# A nanobody against VapC: how its CDR2 and CDR3 meet the target

The starting design is a nanobody that sits against ribonuclease VapC from Salinarimonas, making contact through CDR2 and CDR3.

Target sequence: METDGDLLDGTTAYLDANILIAFVERRHERLLGIVARARAGRISLVTSELTLAEVIVGPMRDGASELLSQYRELFSQPDLLDVAPVTRAVLERSGEIRAGDGVKLADAIHLATAEIAGCKVFLSSDRRIRPRAPMIRIGIEAVVDGR

Starting binder: QVQLQESGGGLVQAGGSLTLSCAVSGLISSINLVGWFRQAPGKEREFVAAIRWNYEYPYYTDSVKGRFTISRDNAKNTVFLQMNSLKPEDTAVYYCAAATRRSGNRISKADGYDYWGQGTQVTVSS

Predicted structure:
Amino acid sequence: METDGDLLDGTTAYLDANILIAFVERRHERLLGIVARARAGRISLVTSELTLAEVIVGPMRDGASELLSQYRELFSQPDLLDVAPVTRAVLERSGEIRAGDGVKLADAIHLATAEIAGCKVFLSSDRRIRPRAPMIRIGIEAVVDGR
Amino acid sequence: QVQLQESGGGLVQAGGSLTLSCAVSGLISSINLVGWFRQAPGKEREFVAAIRWNYEYPYYTDSVKGRFTISRDNAKNTVFLQMNSLKPEDTAVYYCAAATRRSGNRISKADGYDYWGQGTQVTVSS
């Protein structure tokens, strides 16, 4: 049957740290499907170098070397995952977002990165994240519900 | 609806340098990547370098890392490939290519690029 994944084909989707953790560590089936479509060139996936810093803290603290290697490998596949730099333009835009919306610095950097990279979708489970139009937030639970 | 025009090719001795240019025109707002591919006689077209249009992040194939630099001139919508320490193995026709966001993140694959220039010859003599 049709899924929200069909509505994502041909778009550019930004993934935050929690989404990547769900993919790598919990192997969430919907995220496995989204990543498979990205490998096939049907979806452009974008994240930030900041996201790398966020996802490796746990594995480094715990000495989980295999998990750390999995993140390093994922972030080294630019044909699959576009890992955007944290530029001055990103940081200045994140400041504007924070001044207007009061979000945490990390969230503002993710939002600014998604804007500058030209993402149409911000994939996040955090309903408090409010991207500026025309970008929309889609939660993985909403994809499951077929709304 | 995107046009690409290469220039700057030529003959150069091994160890020399050359700068290729790619002028980009048309529907610029649709572009995600601009890259360079090359094709030597009898070989398949291969990836050389690309730059993310919006934030100007470069990617390189291993054999050119440290020798080639890709950059963008924002004011002129021009992408440059600065080629240093050239080797006879770099001899090829160099093509500029552009990809839209509808092509996913296929940086190193020719079939991920929607628009192509006509190519410029680079010949590196030993």
């Amino acid at each position: 049957m049709e899924t929200d994944g069909d509505l994502l084909d041909g778009t550019t989707a930004y993934l935050d740290a929690n989404i990547l953790i769900a993919f790598v560590e919990r192997r969430h089936e919907r995220l496995l499907g989204i990543v498979a479509r990205a490998r096939a060139g049907r979806i452009s996936l974008v994240t930030s170098e900041l996201t790398l810093a966020e996802v490796i803290v746990g594995p480094m603290r715990d000495g989980a070397s295999e998990l750390l290697s999995q993140y390093r490998e994922l972030f080294s596949q630019p044909d699959l995952l576009d890992v955007a730099p944290v530029t001055r333009a990103v940081l200045e835009r994140s400041g504007e977002i924070r001044a207007g919306d009061g979000v945490k610095l990390a969230d503002a950097i993710h939002l600014a990165t998604a804007e500058i990279a030209g993402c149409k979708v911000f994939l996040s489970s955090d309903r408090r994240i409010r991207p500026r139009a025309p970008m929309i937030r889609i939660g993985i639970e909403a994809v499951v519900d077929g709304r | 609806q995107v046009q690409l025009q290469e220039s700057g090719g030529g003959l150069v001795q091994a160890g020399g340098s050359l700068t290729l240019s790619c002028a980009v025109s048309g529907l610029i707002s649709s572009i995600n990547l601009v890259g360079w591919f090359r094709q030597a006689p009898g070989k398949e077209r291969e990836f050389v370098a690309a730059i993310r249009w919006n934030y100007e992040y470069p990617y390189y194939t291993d054999s050119v890392k440290g020798r080639f630099t890709i950059s963008r001139d924002n004011a002129k919508n021009t992408v440059f490939l600065q080629m240093n320490s050239l080797k006879p193995e770099d001899t090829a026709v160099y093509y500029c290519a552009a990809a839209t966001r509808r092509s996913g993140n296929r940086i190193s694959k020719a079939d991920g690029y929607d628009y192509w220039g006509q190519g410029t010859q680079v010949t590196v003599s030993s």

Numbering is sequential along each chain, not an antibody scheme. In the binder's CDR2, R52 forms a salt bridge with target D82, while Y55 lies on target A84, P85 and A117. In CDR3, N105, I107 and S108 gather around target D79.

All the complexes here are modeled, so both the structures and the binding outcomes are predictions rather than measurements. Each design is compared with its parent, meaning the best design so far.

## CDR2 and the surface around target D82

The first replacement is Y55F, at a tyrosine that hydrogen-bonds to target D82 on top of its packing. Compared with the parent, Y55F produces tighter predicted binding and is carried forward. F55 gives up the hydrogen bond and settles on target I116 and A117, which suggests that nonpolar contact is worth more here than the hydroxyl.

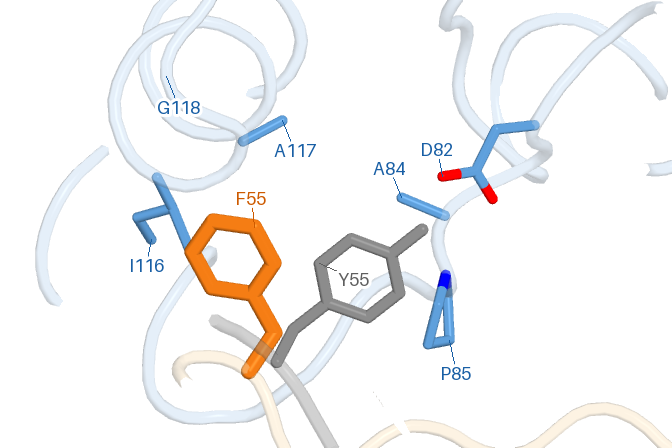
Y55F beside target D82, I116 and A117, with the old side chain gray, the new one orange and target residues blue. The close-ups each come from a single predicted structure, whose polar contacts are dashed; the text follows the consensus of the predictions, so the two can differ.

Next, F55T is paired with N105Y. F55 rests on target I116 and A117, and N105 hydrogen-bonds to the target backbone at L45, P78 and L80. The variant shows a large predicted loss in affinity. No reliable pose emerges, and either the missing ring or the missing amide could be responsible.

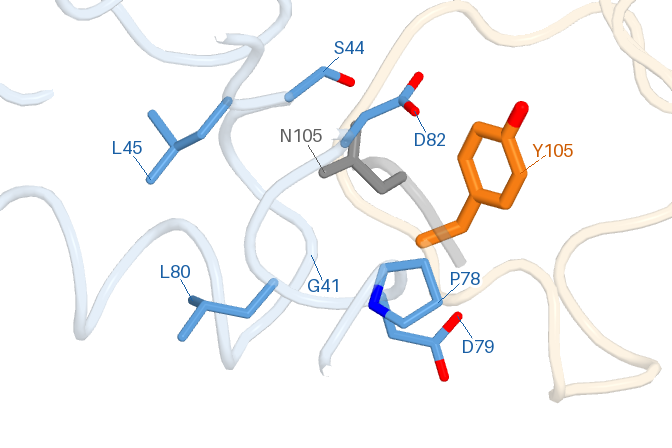
N105Y laid onto the parent's pose, near target S44, L45, D79 and L80.

R52T and Y59N replace the arginine paired with target D82 and a tyrosine touching target P78 and D82. This form is predicted to perform far worse than the parent. It has no dependable placement, plausibly because the shorter side chains cannot reach D82, though their effects aren't separable.

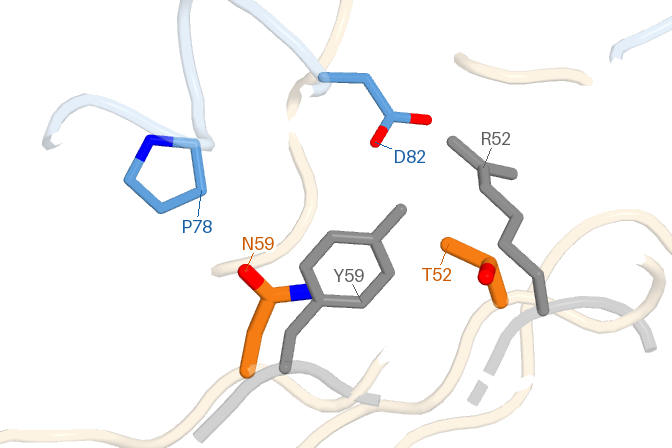
R52T and Y59N with target P78 and D82.

## CDR3 along target T12, S44 and D79

R102L and N105I put hydrocarbon in place of an arginine lying on target T12 and the asparagine that bonds to the target backbone. Against the parent, the pair likely loses on binding by a wide margin. The model finds no convincing arrangement. Isoleucine cannot make asparagine's side-chain hydrogen bonds, which is one possible cause.

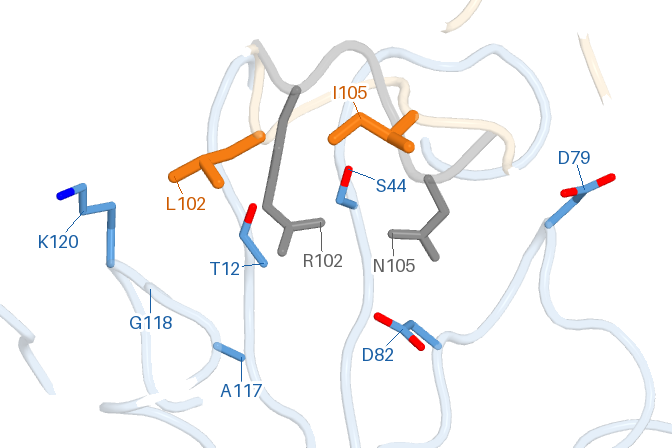
R102L and N105I near target T12, S44 and D79.

R102G alone removes the side chain lying on target T12. The change is roughly neutral for predicted binding, so the parent stays. The G102 backbone hydrogen-bonds to target T12 and S44, perhaps offsetting losses that include binder G104's bond to target G41.

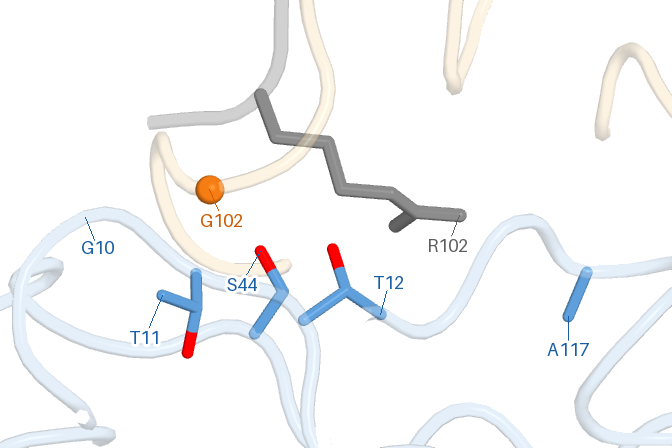
R102G beside target T12 and S44.

S108N changes a serine that bonds to target D79 through both backbone and side chain. It is worth a look because it sharply impairs predicted binding. With no trustworthy pose to inspect, I can only guess that the amide fits that local geometry poorly.

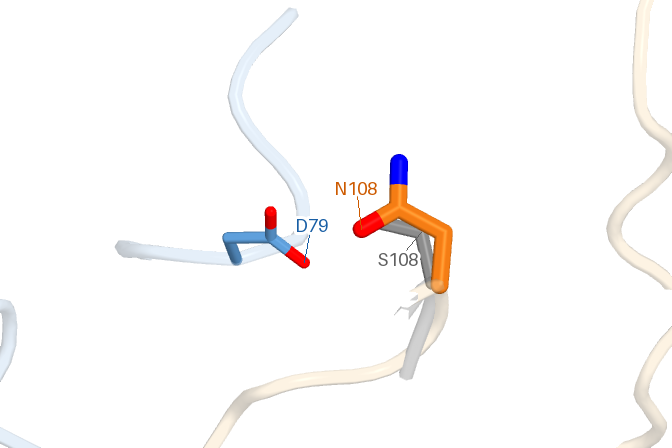
S108N beside target D79.

## Both loops across the target's strands

Y57K comes together with R102G, replacing residues that rest on target P85 and T12, respectively. The combination produces tighter predicted binding and becomes the parent. K57 forms a salt bridge with target E49 and bonds to the backbone of target V83, while G102 again bonds to target T12 and S44. Since R102G alone is neutral, the gain seems to need Y57K, by itself or in concert with the glycine.

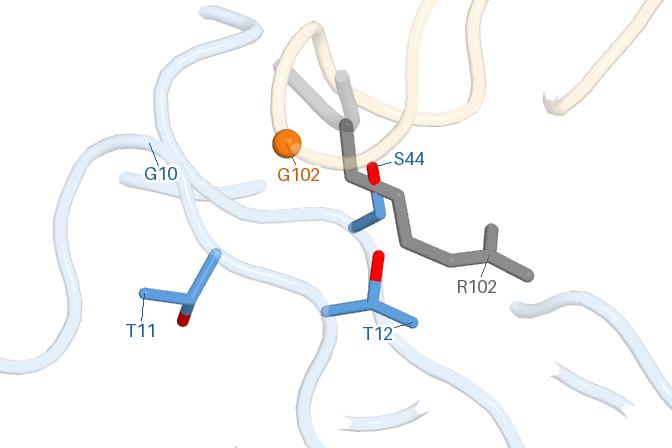
R102G near target T12 and S44, with the earlier binder laid onto the variant's pose.

R52Y replaces an arginine that now bonds to the backbone of target P78 as well as pairing with target D82. The result is a predicted loss in affinity. Y52 keeps the P78 bond and still leans on D82, but has no salt bridge, so the positive charge is probably what matters.

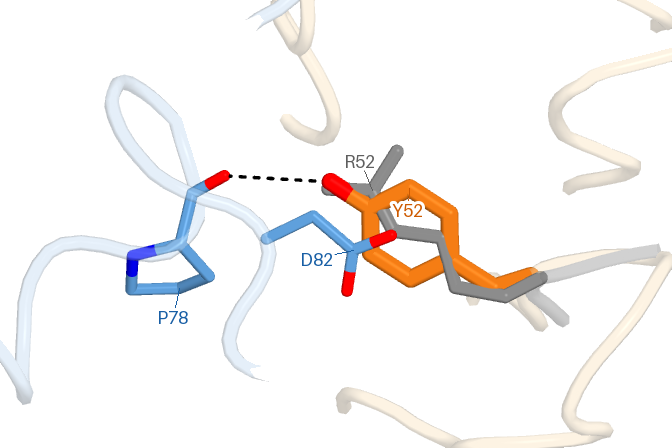
R52Y with target P78 and D82.

F55P is combined with R101Y. In this parent, F55 covers target A84, P85, V90, I116 and A117, and R101 touches target G118. This form is expected to perform far worse than the parent. No clear pose results. Proline removes the ring and constrains the CDR2 backbone, but R101Y may contribute too.

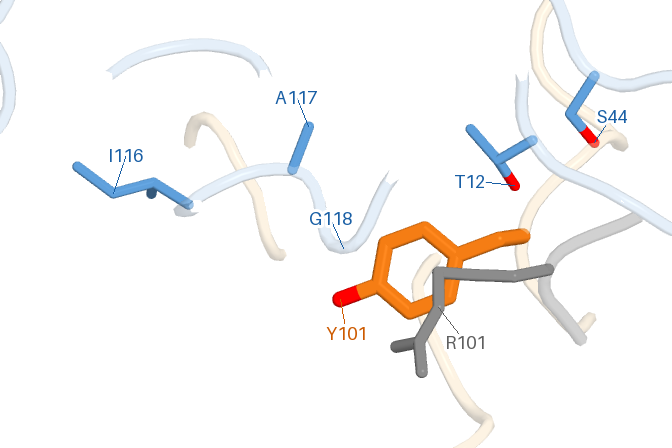
R101Y laid onto the parent's pose, near target T12, A117 and G118.

G102N and S103N alter the glycine bonded to target T12 and S44 and a serine that grazes target G41 and S44. Against the parent, the pair likely loses on binding. N102 drops both backbone bonds and only brushes target G10, while N103 makes little contact. The loop may need glycine's flexibility to form those bonds, although neither replacement is tested alone.

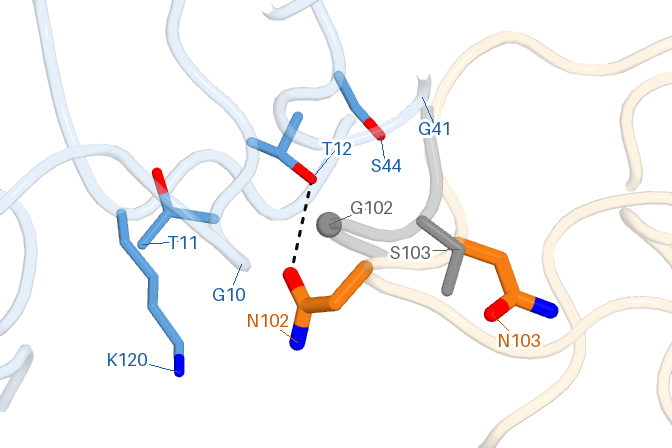
G102N and S103N near target G10, T12 and S44.

S103Q lengthens that same serine beside target G41 and S44. The change is about neutral for predicted binding and isn't kept. Q103 bonds to target S44 through its backbone, so the longer side chain seems to add little itself.

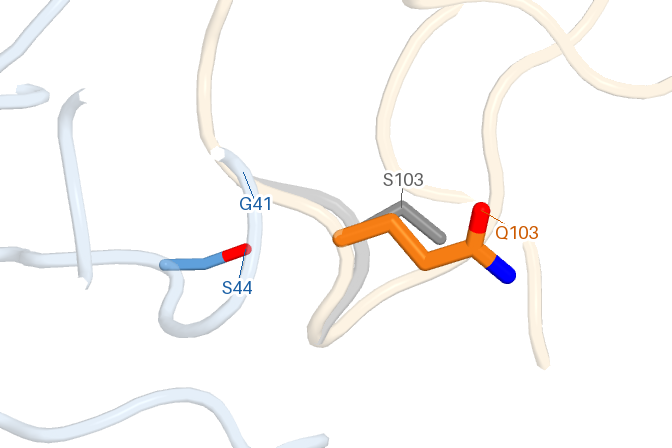
S103Q with target G41 and S44.

N105Y and I107V replace the asparagine bonded to the backbone of target L45 and L80 and the isoleucine resting on target P78. The point to note is that together they impair predicted binding. Y105 bonds instead to the backbone of target G10 and T11 and spreads over target G41 through S44. V107 keeps its backbone bond to target D79 but leaves P78. The tyrosine's broad new contact apparently cannot repay what the pair gives up.

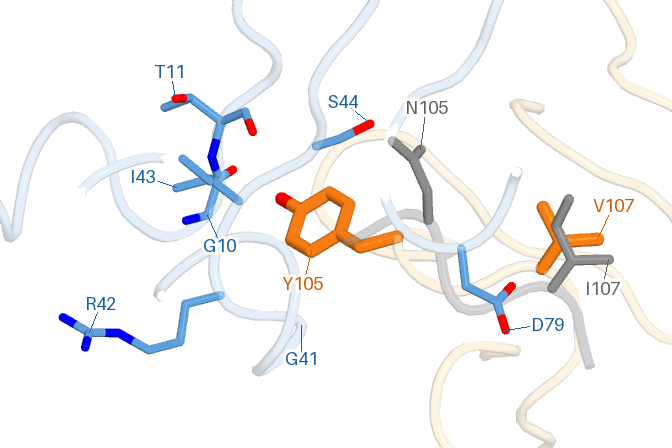
N105Y and I107V among target G10, T11, G41, S44 and D79.

## CDR2 near target P85 and I116, with CDR3 partners

F55M and G104S change the ring on the target's nonpolar patch and a glycine whose backbone bonds to target G41 and S44. Compared with the parent, they produce much looser predicted binding. The complex has no well-defined pose. Flexible methionine may substitute poorly for a flat ring, serine may distort CDR3, or both.

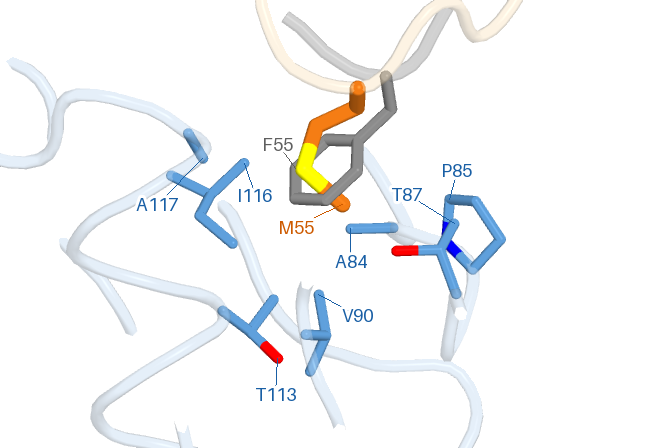
F55M among target A84, P85, V90, I116 and A117.

N54Y and S108Y replace hydrogen-bonding residues: N54 reaches the backbone of target I116 and A117, and S108 reaches target D79. The variant shows essentially no change in predicted affinity, and the parent stays. Y54 lies against target I116 and A117, and Y108 against target P78 and D79, so packing may compensate for the lost bonds. It also suggests that size alone doesn't explain S108N.

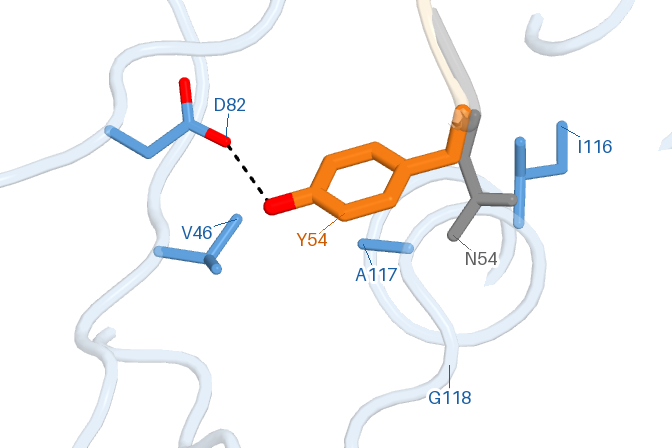
N54Y beside target I116, A117 and G118.

K57S removes the lysine that pairs with target E49 and bonds to target V83. This form is predicted to perform better than the parent and is carried forward. S57 only skims target P85, so the contacts don't explain the gain. Possibly a small residue is easier to accommodate here than tyrosine or lysine, and the salt bridge does not repay the cost of desolvating and ordering a long side chain.

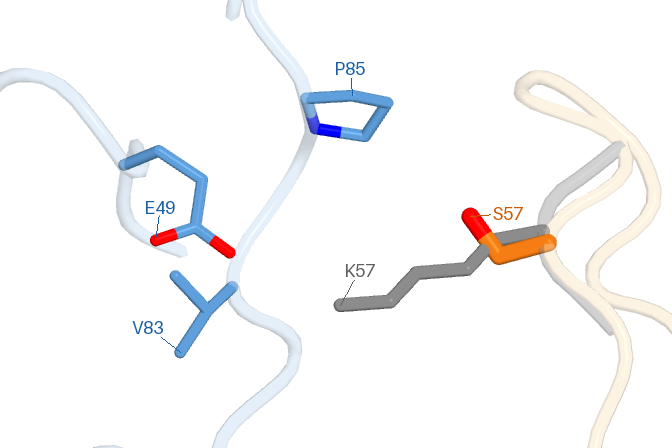
K57S with target E49, V83 and P85.

## CDR3 beside target G41 and P78

S103D puts a negative charge in place of the serine lightly touching target G41 and S44. Against the parent, it likely loses heavily on binding. D103 makes the same faint contacts, which offer no explanation. Since glutamine is tolerated, charge is a reasonable suspect, particularly at a site that includes target D79 and D82.

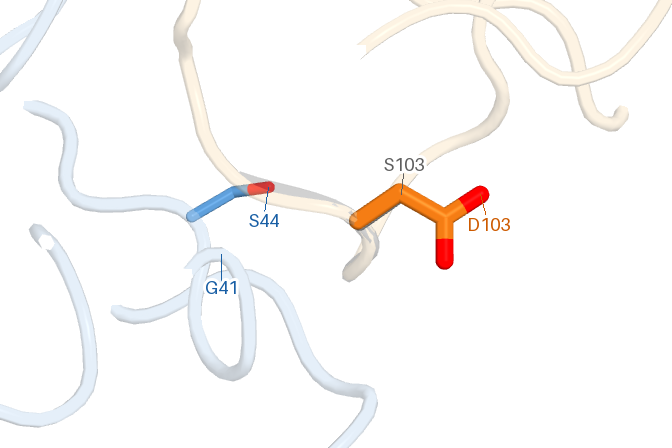
S103D with target G41 and S44.

I107L moves the branch point of the side chain lying on target P78. The change helps predicted binding and is kept. L107 retains both that contact and the backbone bond to target D79. Leucine may fit the proline ring more comfortably, though its unchanged partners leave the reason open.

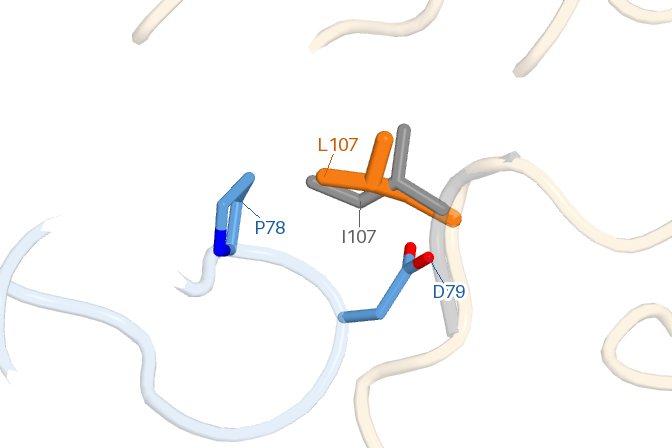
I107L with target P78 and D79.

## The target's nonpolar patch

F55I replaces a ring that now spans target A84, P85, T87, V90, T113, I116 and A117. This one is instructive because it severely impairs predicted binding. No credible pose remains. As a lone replacement, it suggests that hydrophobicity isn't enough, and that the patch needs the reach and flat face shared by phenylalanine and tyrosine.

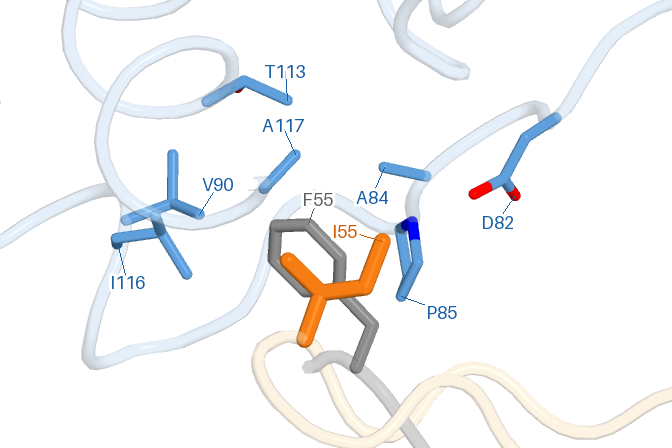
F55I among target A84, P85, V90, T113, I116 and A117.

## The interface as a whole

The best design carries Y55F, Y57S (by way of lysine), R102G and I107L. It is predicted to bind far better than the start, and its interface is modeled with confidence.

Final binder: QVQLQESGGGLVQAGGSLTLSCAVSGLISSINLVGWFRQAPGKEREFVAAIRWNFESPYYTDSVKGRFTISRDNAKNTVFLQMNSLKPEDTAVYYCAAATRGSGNRLSKADGYDYWGQGTQVTVSS

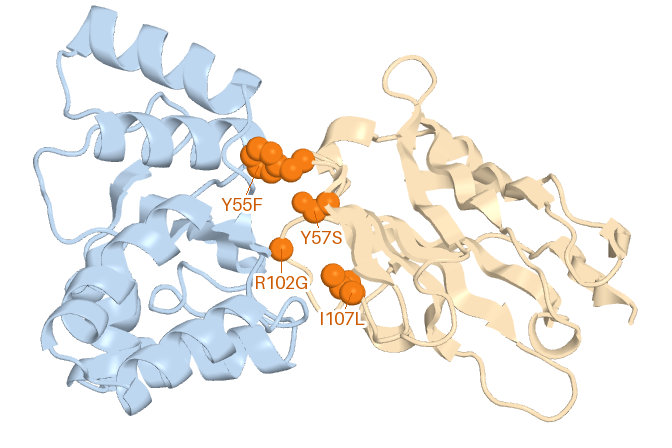
The final complex, with the target pale blue, the binder pale orange and side chains that differ from the start as orange spheres.

In the binder's CDR2, the predictions favor phenylalanine at 55 on the nonpolar patch, arginine at 52 against target D82, and a small serine at 57, even at the price of a salt bridge. In CDR3, they favor leucine at 107 on target P78 and a loop held by hydrogen bonds, with glycines at 102 and 104, asparagine at 105 and serine at 108. The case for 102, 104 and 105 is less direct, since R102G alone is neutral and the other two change only in pairs.

The same predictions argue against a nonaromatic residue at 55, losing the charge at 52, aspartate at 103 and asparagine at 108. Extra bulk, whether glutamine at 103 or tyrosines at 54 and 108 together, is tolerated but brings no predicted gain.